# A nanobody against the helical face of a DinB family protein

The surface covered by this nanobody was a mostly helical face of a DinB family protein from Verrucomicrobiota, together with an adjoining loop rich in charged side chains.

Target: MIAHSVRDNLAAIEQGLDLLTDISPAHYVQRAPLCFNSTAGGHLRHVIEHYLSFLQGLQTGEVDYEARSRDPLIESDPDYAAGQLEIIKRRLAAFAEANADRPLRVRVETAPSGAVAPWSASTALRELEFLLSHTVHHYALVAVVCRLAGQAVPPDFGMAPSTLRYLKTQTAACAR

Starting nanobody: EVQLVESGGGLVQAGGSLRLSCVASGITISGDHLAWYRQPPGNERDWVATIYDDRTFYADSVKGRFTVSRDNAKNTLYLQMNSLEPEDTATYYCWDKENFIWGQGTLVTVSS

The two are predicted to dock like this:
């Protein structure tokens, strides 16, 4: 179970690395009025900072996704962002199966009124499932932002790994 | 034991200079993404500077005044702080982002 979730998150990280290799610095920070004035850099920072919060929180058992980003370079510099994904990739690749059901307390961004968000019970496996879904969501928006700016993006960018596996099975069945 | 130990903090007058050191033991920091953060009294921890490979990066508030560097032979990260202002008063932390290890912090107080 945990090995499958780790593999899917690593595949998502590789998609991000490939994008960051190809994206121009200008397109990375270009605002998209049709997409709430967001940038590819802003979406990548959300993805990267969530993974970093998870990895940091594994040390304490408390993952706080409400923690504000303190590293604006992730949003503005695609080569720097790629370096952050490489750190995340190395740490997730070393993630032991023994940690699959490790209990965690998590805090998400659910307090728009300024009140402190409550802690929720979770596990490392559950958080990896959340992180994958959260990443795929932001990647879909990155694909939109990039295409509006004229930046080439692979047609399958932002597809969930389970969707990509389904499509491969469908193709293999047809090729028989 | 793996740890990062900061030193070089203290009281300094505005316009003065300090050099902070962060000595690593139990790990080699060569090639790691290393950063300085600071926490002003009663505030959140703020990013100050990052070094990885041969590239350095600075927050706008310290650009041109602070210089991050490392000495791989001494396994040490440095922060040279010049033209210090009262707003620079904070506890300064080093962070090895690769290993997710923070130092204990060193207090810098800049008096007017």
């Amino acid at each position: 179970m945990i090995a499958h979730s780790v593999r899917d998150n690593l595949a998502a990280i590789e998609q991000g690395l490939d994008l960051l290799t190809d994206i121009s610095p200008a397109h990375y920070v270009q605002r998209a009025p049709l997409c709430f004035n967001s940038t590819a850099g802003g979406h990548l920072r959300h993805v990267i900072e969530h993974y970093l919060s998870f990895l940091q929180g594994l040390q304490t058992g408390e993952v706080d996704y409400e923690a504000r980003s303190r590293d604006p370079l992730i949003e503005s510099d695609p080569d720097y962002a790629a370096g952050q994904l490489e750190i995340i990739k190395r740490r997730l690749a070393a993630f032991a199966e023994a940690n699959a059901d490790r209990p965690l307390r998590v805090r998400v961004e659910t307090a728009p009124s300024g009140a402190v968000a409550p802690w929720s019970a979770s596990t490392a496996l559950r958080e990896l499932e959340f992180l994958l879904s959260h990443t795929v969501h932001h990647y879909a928006l990155v694909a939109v932002v990039c295409r509006l700016a004229g930046q080439a993006v692979p047609p399958d960018f932002g597809m969930a790994p389970s969707t990509l596996r389904y499509l491969k099975t469908q193709t293999a069945a047809c090729a028989r | 034991e793996v740890q990062l130990v900061e030193s070089g903090g203290g009281l300094v007058q505005a316009g003065g200079s300090l050099r902070l050191s962060c000595v690593a033991s139990g790990i080699t920091i060569s090639g790691d993404h290393l950063a300085w953060y600071r926490q002003p009294p009663g505030n959140e921890r703020d990013w100050v500077a990052t070094i990885y490979d041969d590239r350095t990066f600075y927050a706008d508030s310290v650009k041109g005044r602070f210089t991050v560097s490392r000495d791989n032979a001494k396994n040490t990260l440095y922060l040279q702080m010049n033209s210090l202002e009262p707003e620079d008063t904070a506890t300064y932390y080093c962070w090895d982002k690769e290993n997710f290890i923070w130092g204990q912090g060193t207090l810098v107080t800049v008096s007017s």

All structures and effects on binding were computed, not measured. Numbering runs sequentially along each chain, without an antibody scheme. Each step mutated the best design so far, called the baseline.

At the outset, the binder's CDR3 reached the target's Leu52, Leu55 and Ile87, while CDR2 covered its Leu73 and Tyr80. Salt bridges engaged the target's Arg70, Asp71, Asp77 and Arg90.

## CDR3 and the helices

The T50S+N99Q+F100E variant's predicted binding greatly underperformed the baseline, with no reliable pose. The binder's Phe100 had rested against the target's Leu52, Leu55 and Ile87. Glutamate plausibly suited these nonpolar neighbors poorly, though the other mutations may have contributed.

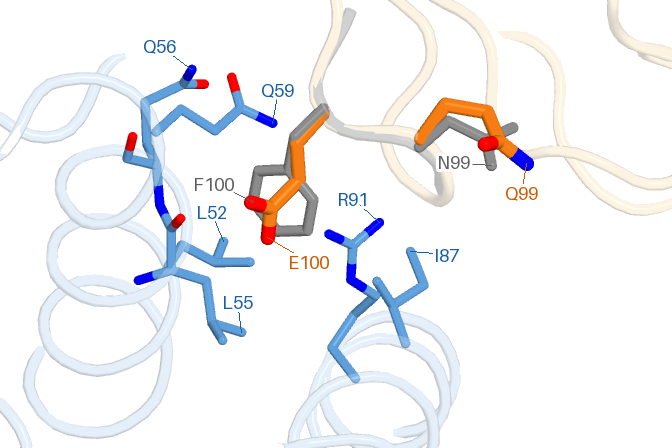
F100E and N99Q overlaid on the earlier pose near the target's Leu55 and Gln59, with old side chains gray, new ones orange and target residues blue. Each close-up shows one of several predicted models, with close polar atoms joined by dashes; some don't hold up in repeat predictions, and the text doesn't count them.

Under R55Y+K97I+N99Y, the modelled interface became much weaker, and the binder could not be placed reliably. Its Arg55 and Lys97 had paired with the target's Asp77 and Asp71, salt bridges that neutral replacements cannot form.

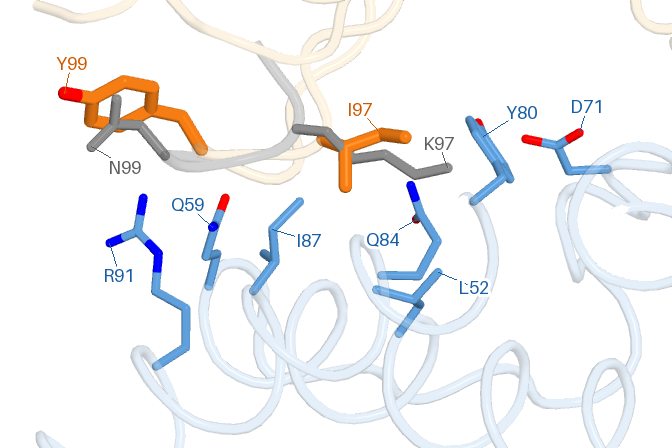
K97I and N99Y with the target's Gln59, Asp71 and Gln84.

Y52F+E98D+F100L was predicted to come out ahead and became the baseline. In CDR3, the smaller Leu100 kept contact with the target's Leu55 and Arg91 and added a backbone hydrogen bond to its Gln56. The binder's Asp98 lay against the target's Ile87 without the former salt bridge to Arg90, while Phe52 in CDR2 lost steady contact. With so many contacts lost, the gain had no obvious explanation.

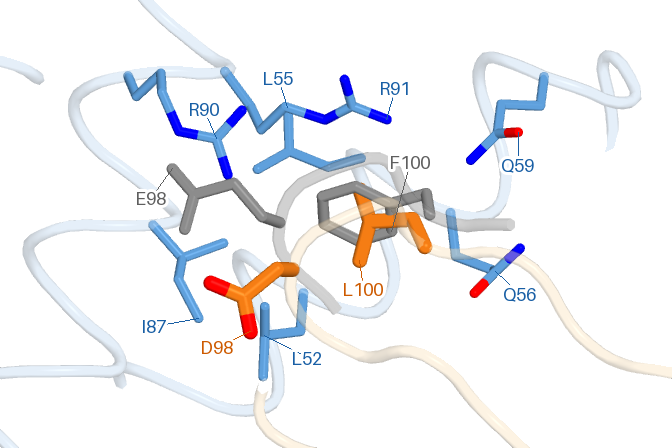
F100L and E98D with the target's Leu55, Ile87 and Arg90.

Per the model, binding after S30A+D53R+K97S moved downward. Binder positions 30 and 53 had no steady contact before or after. Serine at 97 gave up lysine's salt bridge to the target's Asp71 and hydrogen bonds to its Tyr80 and Gln84, a possible cause of the decline.

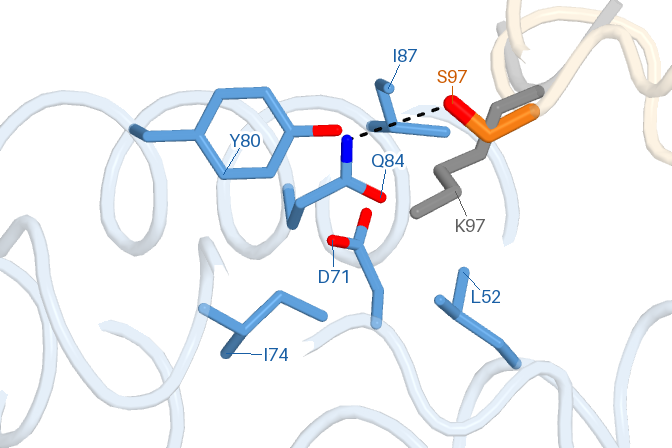
K97S with the target's Asp71, Tyr80 and Gln84.

H33V+F57Y+K97Q seemed highly unfavorable to predicted binding, leaving no dependable pose. Glutamine removed the charge facing the target's Asp71, and valine shortened the CDR1 side chain that had touched its Tyr80 and Ile87. Their effects could not be separated from that of F57Y.

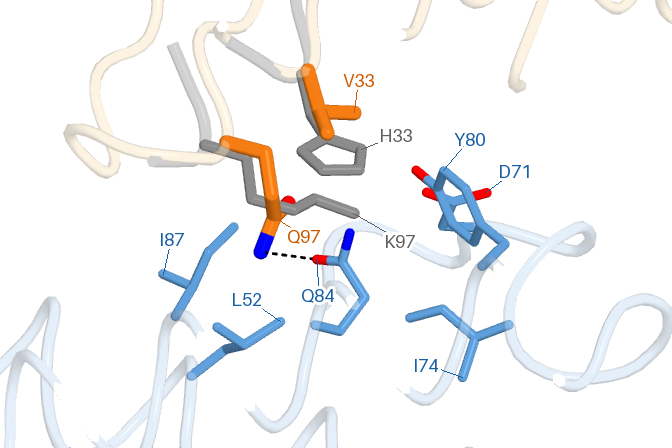
K97Q and H33V with the target's Asp71, Tyr80 and Ile87.

## The contacts around the target's Leu73 and Leu55

The T50W+N99F+L100V variant's computed binding fell far short of the baseline, and its pose was uncertain. Tryptophan may have crowded the spot where the binder's Thr50 met the target's Leu73, while the shorter Val100 may have struggled to reach the target's Leu55.

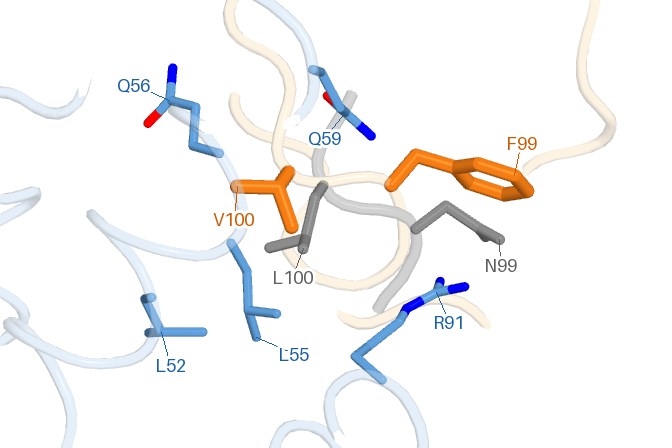
L100V and N99F with the target's Leu55, Gln59 and Arg91.

Under T50S+F57R+L100F, the predicted interface became much weaker, again without a trustworthy pose. The starting binder had accommodated Phe100, so suspicion fell more on CDR2, where both mutations removed nonpolar surface from beside the target's Leu73.

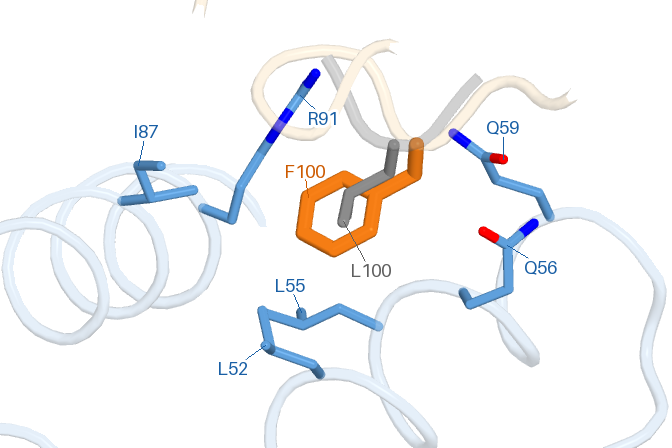
L100F with the target's Leu52, Leu55 and Ile87.

F57W+D98N+I101L came out about level in the prediction, and the baseline was retained. The binder's Trp57 still covered the target's Leu73, and Asn98 still met its Ile87. Binder position 101 lost only a glancing contact. Preserved packing probably explained the tie.

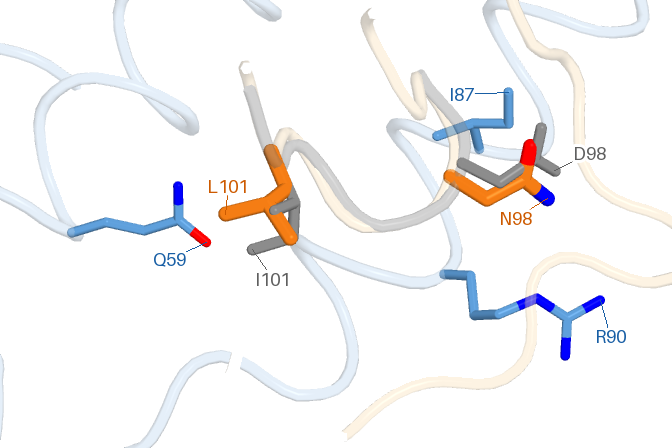
D98N and I101L with the target's Gln59, Ile87 and Arg90.

## CDR1 and CDR2 around the target's Tyr80

Modelled binding after H33I+D53R+T56L moved sharply upward, making this the baseline. Like histidine, the binder's Ile33 touched the target's Tyr80 and Ile87, but it also packed against Gln84. The binder's Phe52 now met the target's Asp79. Since Arg53 and Leu56 made no steady contacts, a snugger nonpolar fit at 33 was the simplest interpretation, although no variant isolated it.

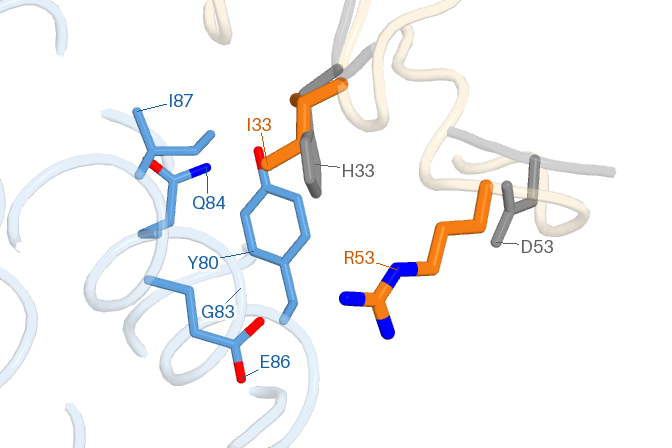
H33I and D53R with the target's Tyr80, Gln84 and Ile87.

T50F+F52D appeared strongly unfavorable to computed binding, and no convincing pose emerged. The binder's Phe52 had covered the target's Asp79, Tyr80 and Gly83. Aspartate removed that ring and probably faced repulsion from Asp79, while phenylalanine at binder position 50 may have been too bulky.

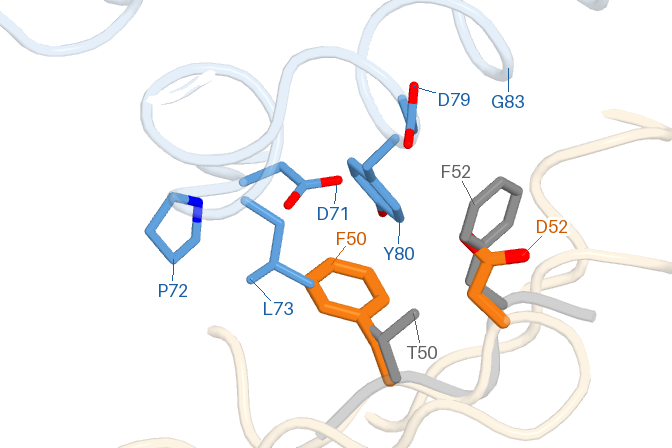
T50F and F52D with the target's Leu73, Asp79 and Tyr80.

The I33Y+L100Y variant greatly underperformed the baseline in predicted binding. The binder's Tyr33 added hydrogen bonds to the backbone of the target's Tyr80 and Gln84, but Tyr100 lost leucine's packing on the target's Leu55 and its backbone bonds to Gln56 and Gln59. Contacts with the target's Ser69 also disappeared, suggesting that the larger rings shifted the binder.

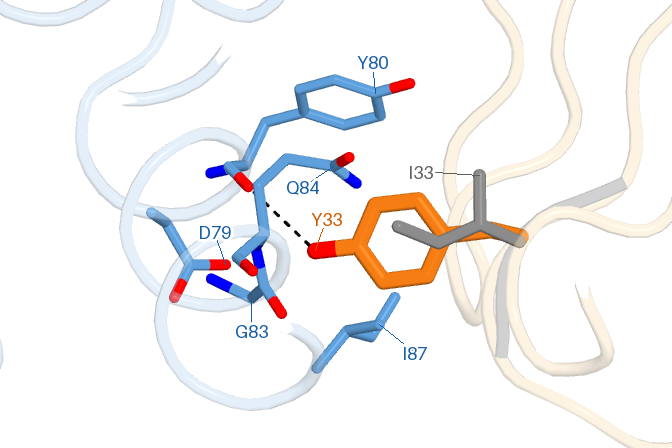
I33Y with the target's Tyr80, Gly83 and Gln84.

Under F52L+N99S+I101V, the modelled interface became much weaker. The binder's Leu52 reached only the target's Tyr80, and its Ile33 lost the target's Gln84 and Ile87. Binder positions 99 and 101 had hardly been engaged, so losing the broad ring at 52 was the likelier cause.

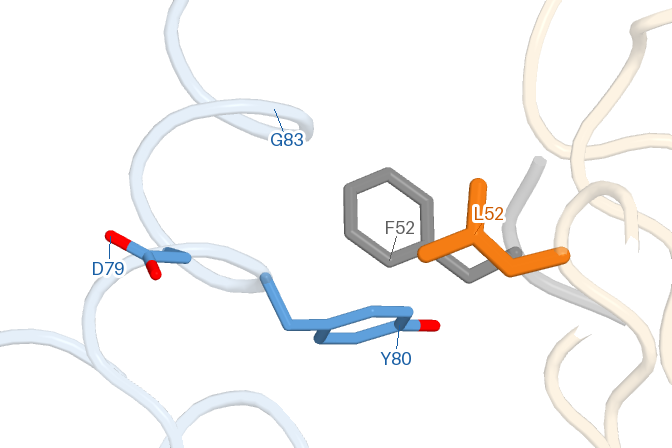
F52L with the target's Asp79, Tyr80 and Gly83.

## Polar contacts of CDR2 and CDR3

S30A+K97S was predicted to come out ahead and became the baseline. Binder position 30 remained out of contact, while Ser97 gave up the salt bridge to the target's Asp71 but kept a hydrogen bond to its Gln84. The binder's Arg53 now paired with the target's Asp79, and Asp98 gained a backbone bond to its Arg91. Both mutations had fared worse alongside D53R earlier, so their value apparently depended on the binder having Ile33, Leu56 or both.

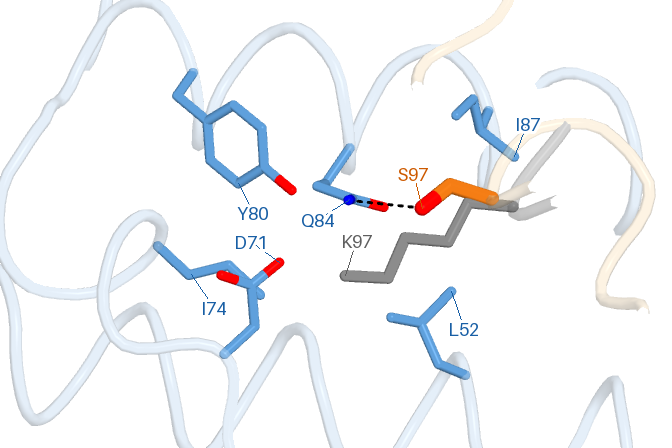
K97S with the target's Asp71, Gln84 and Ile87.

Per the model, binding after A30S+S97T+N99Y moved downward. The binder's Thr97 traded serine's hydrogen bond to the target's Gln84 for packing on Ile87, and Leu100 lost the target's Arg91. Tyr99 still only grazed the target. Threonine's extra methyl group may have misaligned its hydroxyl.

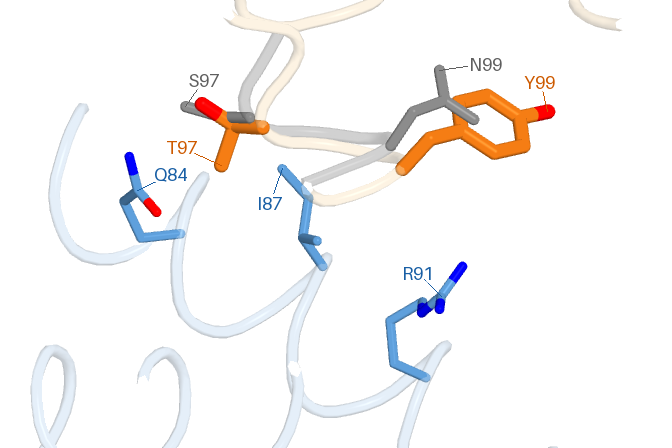
S97T and N99Y with the target's Gln84, Ile87 and Arg91.

F52V+R53P+S97G seemed very unfavorable to predicted binding and yielded no reliable pose. These mutations removed the ring over the target's Tyr80, the charge paired with its Asp79 and the hydroxyl bonded to its Gln84. Proline and glycine may also have altered the binder's loop shapes.

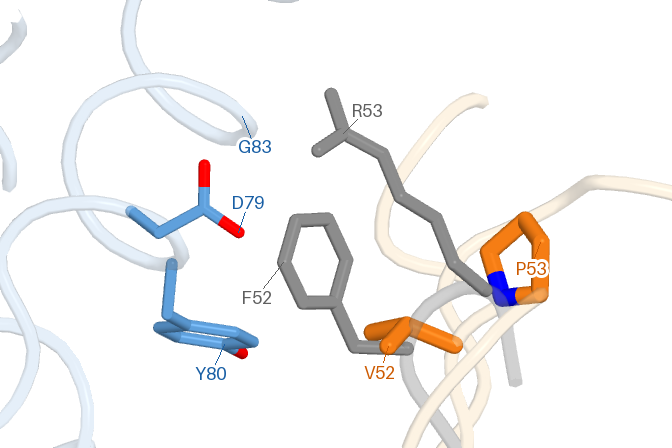
F52V and R53P overlaid on the earlier pose near the target's Asp79, Tyr80 and Gly83.

The T50N+F57R+D98N variant's computed binding greatly underperformed the baseline. The binder's Asn50 added a hydrogen bond to the target's Tyr80, and Arg57 a salt bridge to its Asp77, but both put polar groups beside its Leu73. Asn98 lost the salt bridge to the target's Arg90 and the backbone bond to its Arg91. Neither bond had been present when D98N was tolerated earlier, so this mutation may now have cost more.

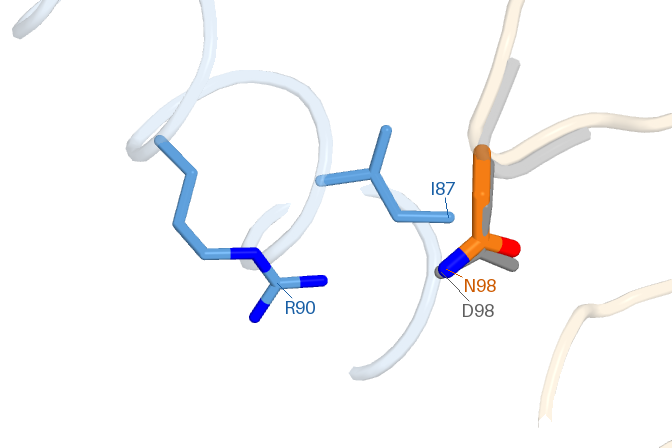
D98N with the target's Ile87 and Arg90.

## The whole interface

The best design carried S30A+H33I+Y52F+D53R+T56L+K97S+E98D+F100L. Its predicted binding was far better than the starting nanobody's, with a confidently modelled interface.

Best design: EVQLVESGGGLVQAGGSLRLSCVASGITIAGDILAWYRQPPGNERDWVATIFRDRLFYADSVKGRFTVSRDNAKNTLYLQMNSLEPEDTATYYCWDSDNLIWGQGTLVTVSS

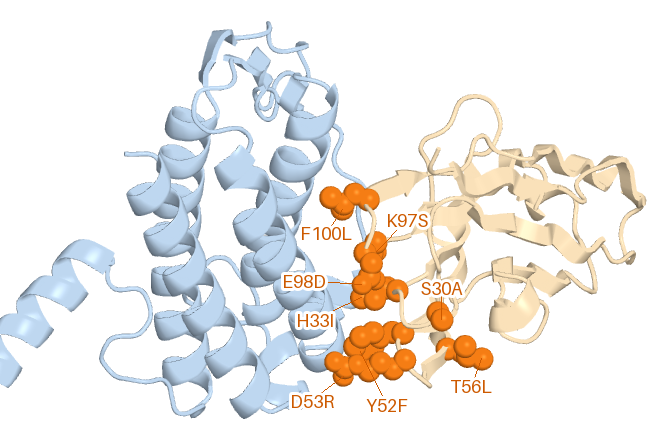
The whole complex, with the target pale blue, the binder pale orange and side chains that differ from the start as orange spheres.

The predictions favored nonpolar side chains of well-matched size: the binder's Ile33 against the target's Tyr80 and Ile87, Phe52 over its Tyr80 and Gly83, and Leu100 against its Leu55. The target's Leu73 was covered by the binder's Trp47, a compact Thr50 and an aromatic residue at 57.

Around this core, they favored the binder's Arg53 and Arg55 facing the target's Asp79 and Asp77, and Asp98 facing its Arg90. Once Ile33 and Leu56 were present, a small serine at 97, bonded to the target's Gln84, was preferred to lysine.

The predictions disfavored combinations that replaced Thr50, shrank Phe52, put arginine at 57, or placed a charge or tyrosine at 100. These mutations always came in groups, so individual blame remained uncertain, but extra hydrogen bonds did not rescue variants that disturbed the existing contacts.